# Variants of a minibinder against a WYL domain-containing protein

The target is a WYL domain-containing protein from the Terrabacteria group.

Target sequence: MKTIAKPIEMISWTEEDGRIHPVKFKITTHEGERQVYRVLQIYTTELDRVAGNKVYRFTCEIAINAMIKLCEIRYDLDSCRWVLFKI

Starting binder sequence: MEEEEENVEISGETEEGYKTLRANIRMRDEGDYLQVRIFIKKEDIKKQFDSHLDVLEFLQEYLTKRFGKVPRPVGIVREPDQVIYTFRVPK

In silico complex, binder last:
């Protein structure tokens, strides 16, 4: 697995009790190509604290076109930013 | 359905170096695929791995070498003392 820590655009779903789930995200390449990734399964959700910041870590199965991949997605609760951390 | 069970020591080279995990493996033939559940103590995982993603990669590589086919991870179950990683190995 490779750490890329790339900021991403995320469509997420938040339940009434505040639990948040990644649904699908987009990456735009250097060439301007849009790549859409669908979250197929969330295996684990873990809450970490790093220097006082709360960060969710999601271990996920994702689809891009015909490929299925595993990744780690992070959501920083302080900045409200999503990152594709590992793939 | 009948389930085969074994205790193994899984070893392999990773980007962070050579790693070893003790595991209980339970396998069931489902016809079109072999279901493989791998039971590992949480303390053994935490000593060597930073994430479940890294563990999945490590186990997938072991199973690929053992069965000659790339397995698909289909589940992670977290219990108080252990984690269960479930794969499907295609026939």
């Amino acid at each position: 697995m490779k750490t890329i820590a790339k900021p991403i655009e995320m469509i997420s779903w938040t339940e009434e009790d505040g639990r948040i789930h990644p649904v699908k995200f987009k990456i735009t390449t250097h060439e301007g190509e849009r790549q859409v990734y669908r979250v197929l399964q969330i295996y684990t959700t873990e809450l970490d604290r790093v220097a006082g910041n709360k960060v969710y870590r999601f271990t996920c199965e994702i689809a891009i076109n015909a490929m299925i991949k595993l990744c780690e997605i992070r959501y920083d609760l302080d900045s409200c930013r999503w990152v594709l951390f590992k793939i | 359905m009948e389930e085969e069970e074994e205790n193994v020591e899984i070893s392999g080279e990773t980007e962070e170096g050579y790693k070893t995990l003790r595991a209980n493996i339970r396998m069931r033939d489902e016809g079109d695929y072999l279901q493989v559940r791998i039971f590992i103590k949480k303390e053994d995982i935490k000593k060597q791995f930073d994430s479940h993603l890294d563990v999945l990669e490590f186990l997938q590589e072991y199973l690929t070498k053992r069965f000659g086919k790339v397995p698909r991870p289909v589940g992670i179950v977290r219990e108080p003392d252990q984690v269960i990683y479930t794969f499907r190995v295609p026939k």

All structures and binding effects described here are predicted by computation, not measured.

## D54E and L56M

The first parent, or best design so far, is the starting binder. What happens when D54E lengthens an acid and L56M introduces a more flexible side chain, both in its second helix?

Result: The pair is predicted to weaken binding. Neither parent nor variant settles reliably on the target, so no contact explains the difference. The parent stays.

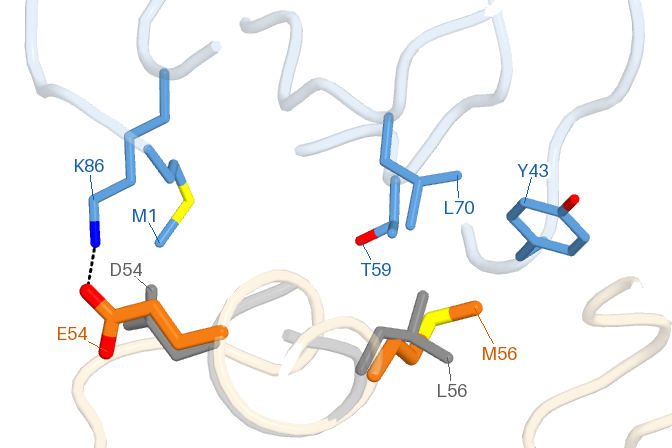
D54E and L56M near target M1, Y43, T59, L70 and K86, with old side chains gray, new ones orange and target residues blue. Each close-up shows one of several predicted models, with close polar atoms joined by dashes; the description keeps to bonds found in a majority of the models.

## L56Q and V74Q

How does the binder fare with glutamine at both L56, in the second helix, and V74, in the fourth strand?

Result: These changes are expected to hurt and are dropped. Both replace a hydrophobic group with a polar amide, which is costly to bury without a partner. The binding arrangement remains uncertain, however, so burial is only a possible cause.

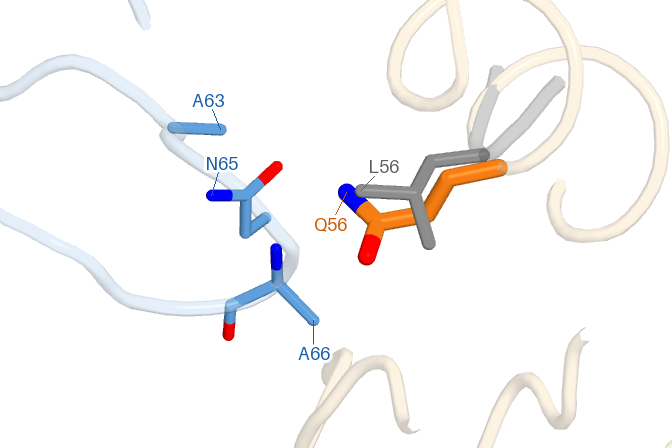
L56Q near target A63, N65 and A66, with the old binder laid onto the new pose.

## R72P

What does proline do in place of R72 in the binder's fourth strand?

Result: R72P is predicted to impair binding, and arginine stays. There are no dependable contacts to compare. Proline removes both a positive charge and a backbone hydrogen-bond donor, and either loss could matter.

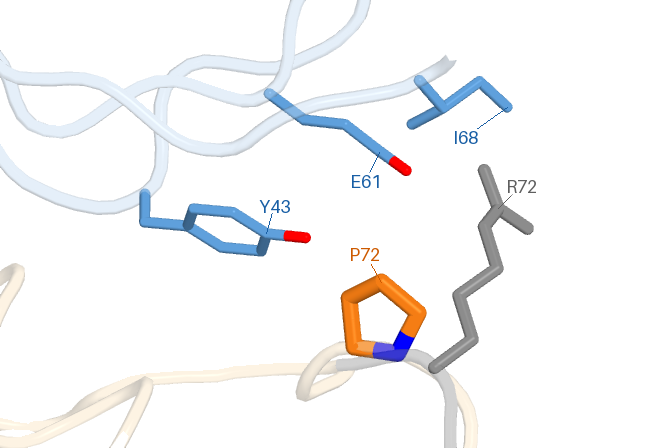
R72P with target Y43, E61 and I68.

## E15V and H52L

What follows when two polar binder residues, E15 in a loop and H52 in the second helix, become hydrophobic?

Result: Predicted binding weakens, so neither change is kept. Valine and leucine give up side-chain hydrogen bonding, but with the binder's placement still unresolved, no particular lost bond can be blamed.

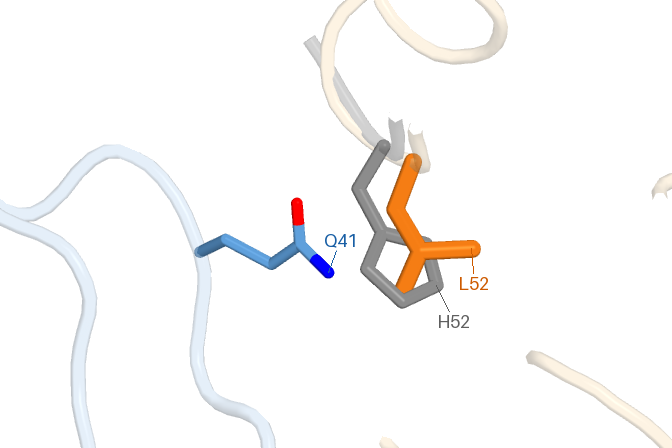
H52L near target Q41, with the old binder laid onto the new pose.

## E15Q

Does it matter if binder loop residue E15 keeps its size but loses its charge?

Result: E15Q is predicted to leave binding about the same. The variant does take up a defined position, with Q15 grazing target M1, but removing the charge brings no clear benefit. The parent is retained.

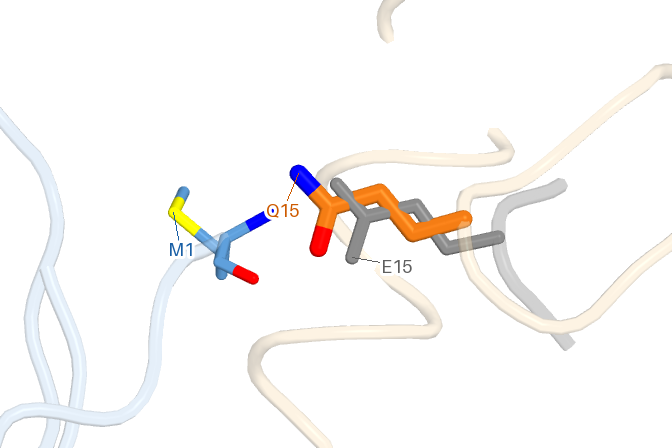
E15Q beside target M1.

## P73M and R78H

In the binder's fourth strand, what is the effect of methionine at P73 together with histidine at R78?

Result: The combination is expected to hurt and is set aside. P73M frees a constrained backbone, while R78H shortens a side chain and removes most of its charge. Neither design docks convincingly, leaving the cause open.

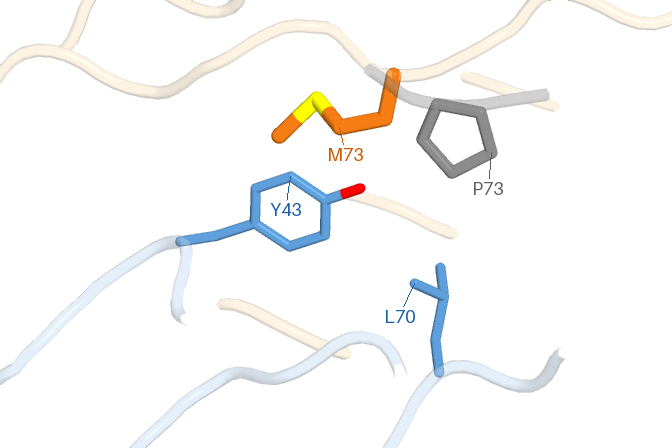
P73M with target Y43 and L70.

## L53F

How does an aromatic ring at L53, in the binder's second helix, compare with leucine?

Result: The model predicts weaker binding with L53F, so leucine remains. Phenylalanine is also hydrophobic, but larger and more rigid. It may fit poorly, although no reliable structure of the complex supports that inference.

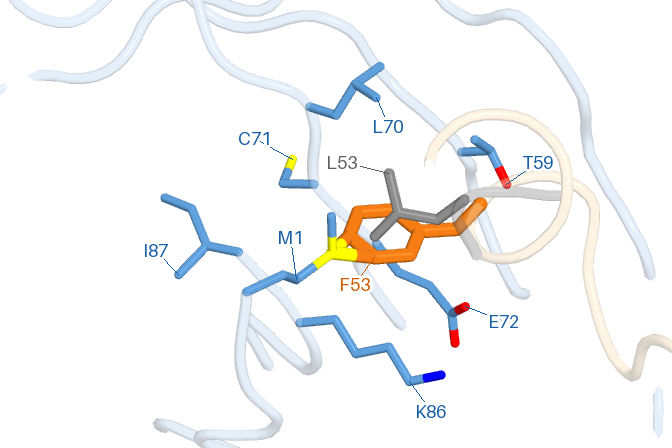
L53F among target M1, T59, L70, C71, E72, K86 and I87.

## L56A and I76Y

What if the binder loses bulk at L56 in the second helix and gains it at I76 in the fourth strand?

Result: This variant is predicted to impair binding and is discarded. Alanine offers less packing surface, and tyrosine needs room for its ring. With no trustworthy placement before or after, the contacts cannot distinguish these explanations.

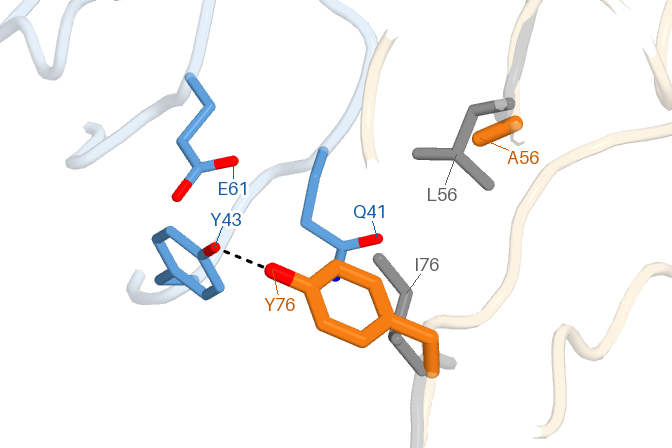
I76Y and L56A near target Q41, Y43 and E61, with the old binder laid onto the new pose.

## E30M and I76V

What comes of pairing E30M, in a binder loop, with the smaller branched side chain of I76V?

Result: Little change in binding is expected. The variant has a defined placement, in which V76 rests against target Y43 and T44 and M30 makes no lasting target contact. These contacts bring no clear advantage, and the parent stays.

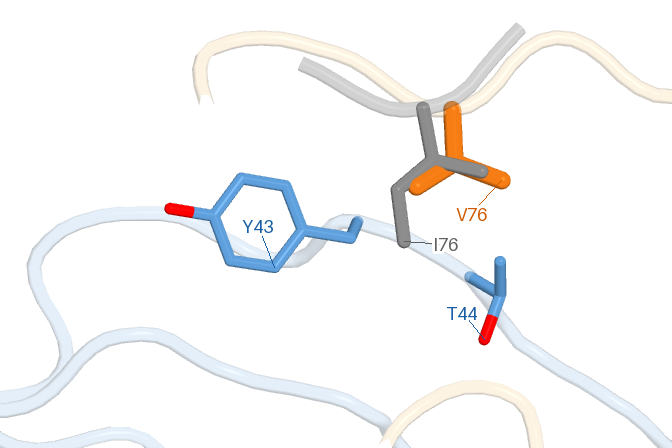
I76V beside target Y43 and T44.

## H52Q and I76Q

How do glutamines serve at binder positions 52, in the second helix, and 76, in the fourth strand?

Result: Together they are predicted to weaken binding and are not kept. Glutamine can mimic some of histidine's hydrogen bonds but little of isoleucine's hydrophobic character. Neither design is placed with confidence, and the two effects cannot be separated.

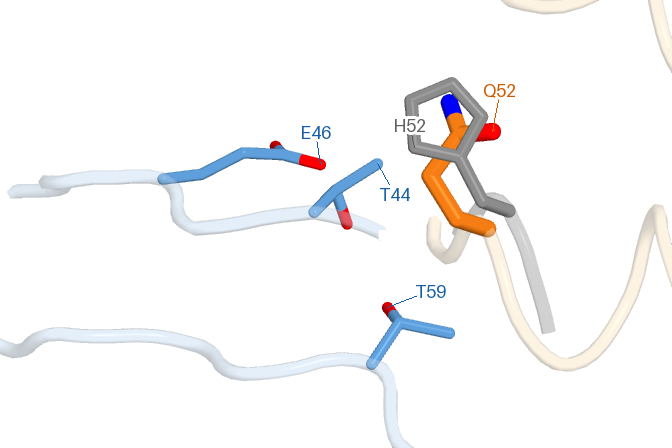
H52Q with target T44, E46 and T59.

## E15D and V74S

What happens when E15D shortens the binder's loop acid and V74S puts a small polar residue in its fourth strand?

Result: The pair is predicted to strengthen binding greatly, and this variant becomes the parent. A previously uncertain complex is now well defined. D15 hydrogen-bonds to the backbone of target M1, while S74 lightly brushes target Q41 and Y43.

The shorter acid may be well placed to accept that bond, and serine may fit where the larger valine and glutamine fit less easily. Neither change is tested alone, so they share the credit.

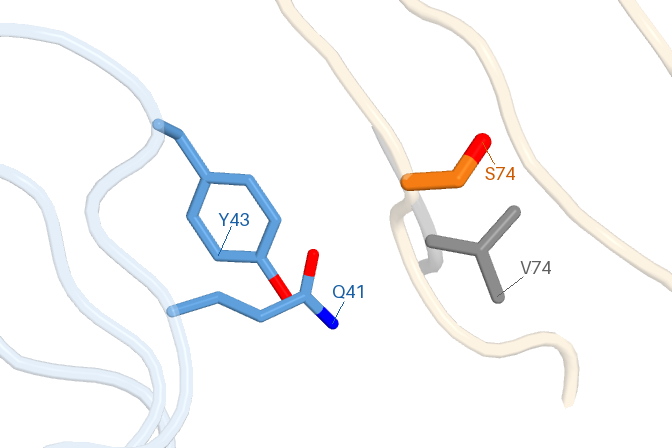
V74S beside target Q41 and Y43.

## R72K and I76V

What is the effect of two conservative changes, R72K and I76V, in the new parent's fourth strand?

Result: A large weakening of binding is predicted, and both are rejected. In the parent, R72 lies against target E61 and forms a salt bridge with it, while I76 packs against target Y43 and T44. The variant no longer has a reliable placement.

Lysine keeps the charge but lacks arginine's reach and its flat, hydrogen-bonding guanidinium group. The earlier variant containing I76V was roughly neutral, which casts suspicion on R72K, though that comparison involved a different parent and a second change.

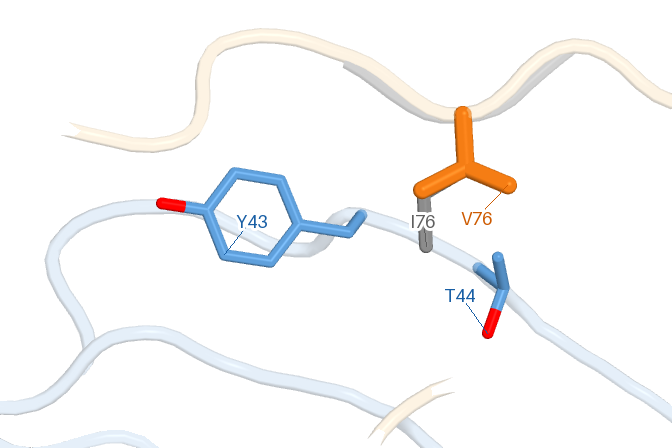
I76V with target Y43 and T44.

## G75K

What does lysine do in place of G75 in the binder's fourth strand?

Result: G75K is predicted to improve binding and is carried forward. Both residues make only glancing contact with target Y43, so the contacts do not explain the gain. Replacing flexible glycine may steady a strand that meets the target.

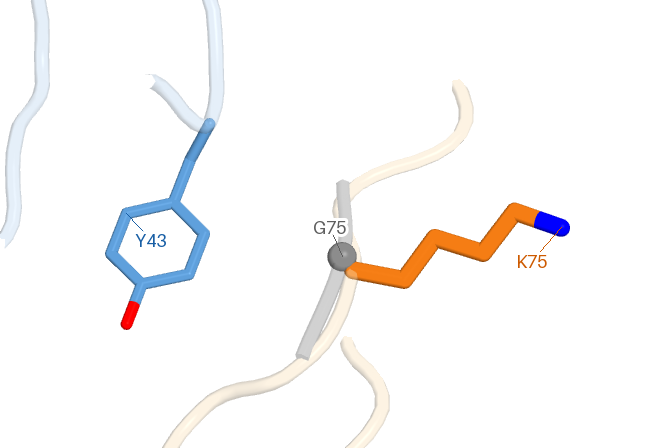
G75K beside target Y43.

## D50A and E57K

How does the binder respond to losing two acids, through D50A in a loop and E57K in the second helix?

Result: Binding is expected to stay much the same, and the parent is kept. Position 50 still hydrogen-bonds to target R57 through its own backbone, which needs no particular side chain.

K57 loses the hydrogen bond that binder E57 makes to the backbone of target M1, but keeps the packing on M1 and also reaches target L70. Binder L53 loses contact with target T59. The gains and losses may roughly cancel.

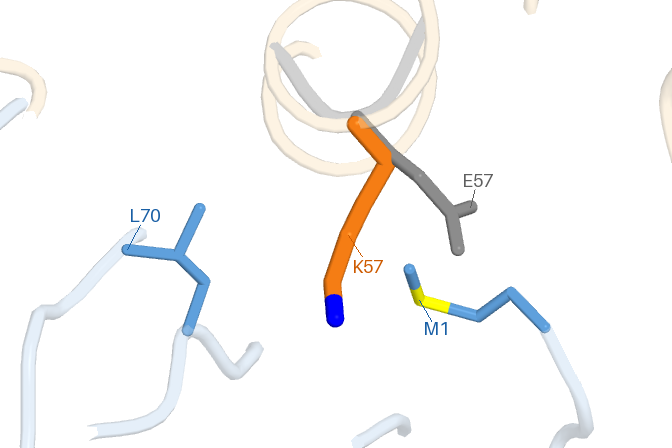
E57K with target M1 and L70.

## L53I

Does moving the side-chain branch closer to the backbone matter at binder L53 in the second helix?

Result: L53I is expected to hurt, so it is dropped. Leucine packs against target M1, T59, L70, C71, E72 and K86, and isoleucine keeps all of these except E72. The two residues are similar in size and hydrophobicity, which suggests that this site is sensitive to shape.

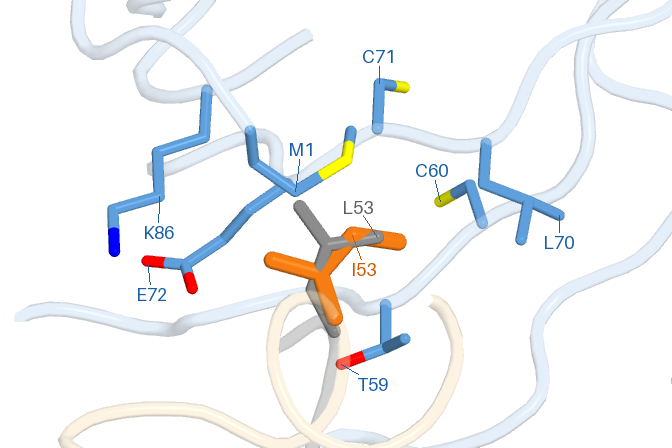
L53I among target M1, T59, C60, L70, C71, E72 and K86.

## L53V and V77T

What about a smaller branched residue at binder position 53, combined with V77T in the fourth strand?

Result: This pair is predicted to strengthen binding and gives the new parent. V53 keeps target M1, L70, C71 and K86 but gives up T59 and E72. Meanwhile, binder H52 gains packing on target T59, binder D54 gains packing on target M1, and D15 regains a hydrogen bond to the M1 backbone that the parent lacks.

Valine may let the helix settle in a way that isoleucine and phenylalanine do not. Since it too loses target E72, that loss alone is unlikely to explain L53I. Position 77 has no steady target contact before or after, but an indirect contribution from V77T cannot be excluded.

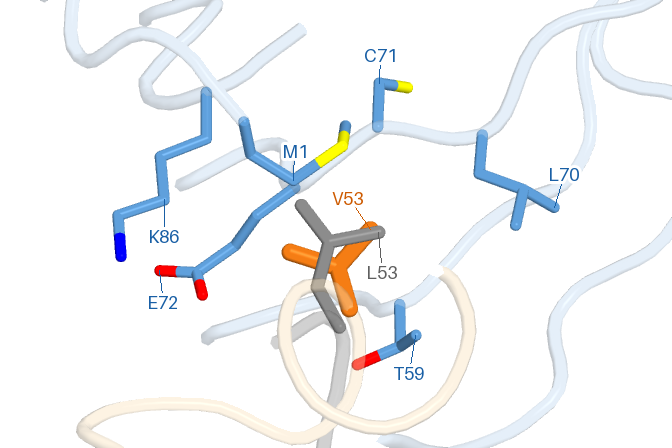
L53V among target M1, T59, L70, C71, E72 and K86.

## S11K and D32E

What do S11K, in the binder's first strand, and D32E, in a loop, contribute?

Result: No appreciable effect on binding is predicted, and neither is adopted. Neither position holds a contact with the target in either design, which is consistent with their tolerating the added charge and length.

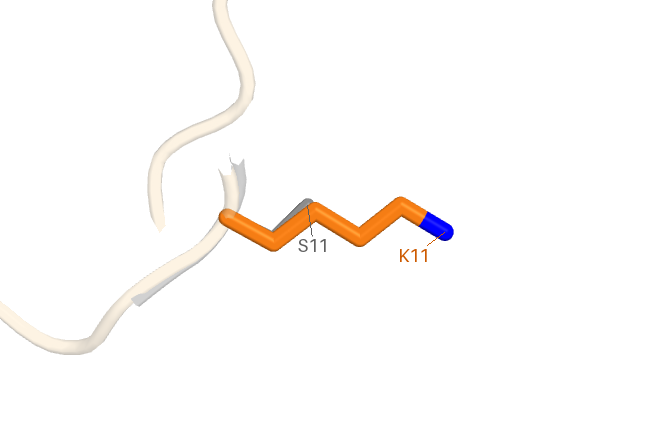
S11K, with no target residue close enough to be drawn.

## T64I and I76V

How does I76V fare alongside T64I in the binder's second helix?

Result: The two changes are predicted to impair binding, and the parent stands. Position 64 stays off the interface, and V76 touches target Y43 and T44 as I76 does.

Elsewhere, binder V53 gains target T59, and binder R78 gains a hydrogen bond to the backbone of target T45. However, R78 stops packing on target E46, and binder L56 loses target L70. The smaller valine may shift the fit, but T64I could also be responsible.

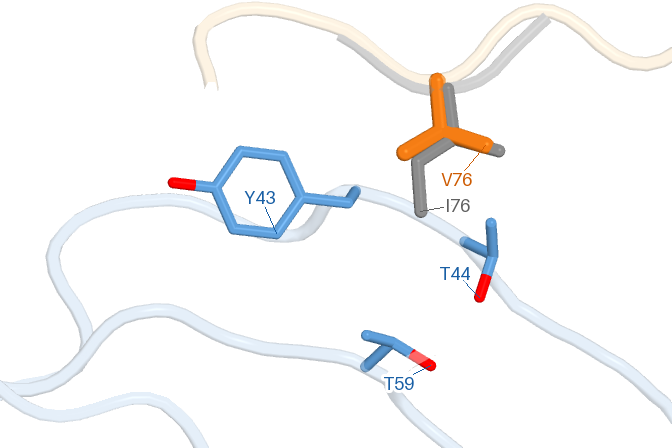
I76V with target Y43, T44 and T59.

## R78L and F87V

What follows from R78L in the binder's fourth strand together with F87V in its fifth?

Result: Binding is predicted to weaken, so both are left out. L78 still packs on target T44 and E46 but cannot make arginine's salt bridge with E46. Binder S51 gains a hydrogen bond to target E72 and packing on K86. Against that, binder D15 loses its bond to target M1, H52 loses target T44, and V53 loses target K86.

The missing salt bridge is a plausible cause. Position 87 has no steady target contact, but shrinking it could disturb the binder's own packing.

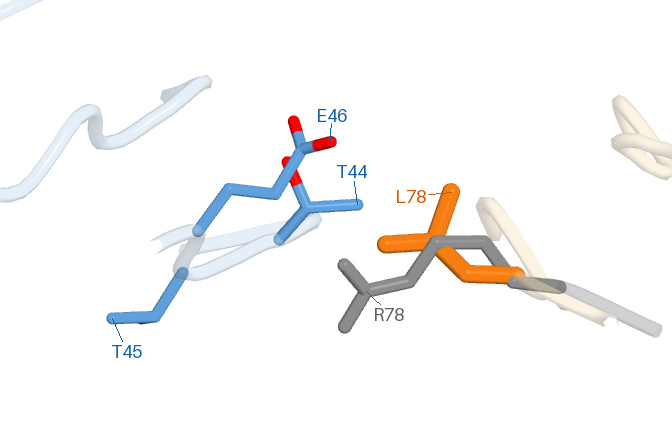
R78L with target T44, T45 and E46.

## What the predictions favor for this target

The best design carries E15D, L53V, V74S, G75K and V77T. It is predicted to bind far more strongly than the starting binder, with a confidently modelled interface.

Final binder sequence: MEEEEENVEISGETDEGYKTLRANIRMRDEGDYLQVRIFIKKEDIKKQFDSHVDVLEFLQEYLTKRFGKVPRPSKITREPDQVIYTFRVPK

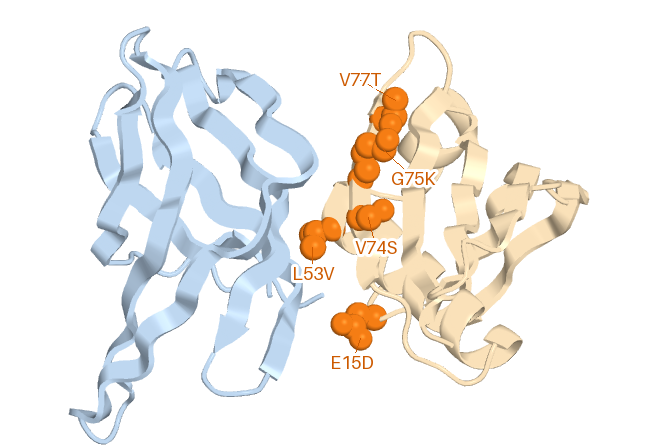
The final complex, with the target pale blue, the binder pale orange and side chains that differ from the start shown as orange spheres.

The binder's second helix and fourth strand carry most of the interface. In the helix, the predictions favor compact hydrophobic residues: V53 against target M1, L70, C71 and K86, and L56 against target Y43 and L70. Polar residues flank them. Binder H52 packs on target T44 and T59 and hydrogen-bonds to E46, while binder D54 forms a salt bridge with target K86. Binder D15 and E57 both hydrogen-bond to the backbone of target M1, although the bond from E57 and the acid at position 50 appear dispensable.

Along the strand, binder P73 and S74 use their backbones to hydrogen-bond to target Y43 and Q41, respectively. The favored side chains are proline at 73, small serine at 74, lysine over glycine at 75, and isoleucine at 76 against target Y43 and T44. Arginines at binder positions 72 and 78 pair with target E61 and E46.

The predictions argue against phenylalanine or isoleucine at binder position 53 and proline at 72. With less certainty, because the changes come in pairs, they also argue against replacing either arginine, substituting H52 or L56, or putting glutamine, tyrosine or even valine at 76.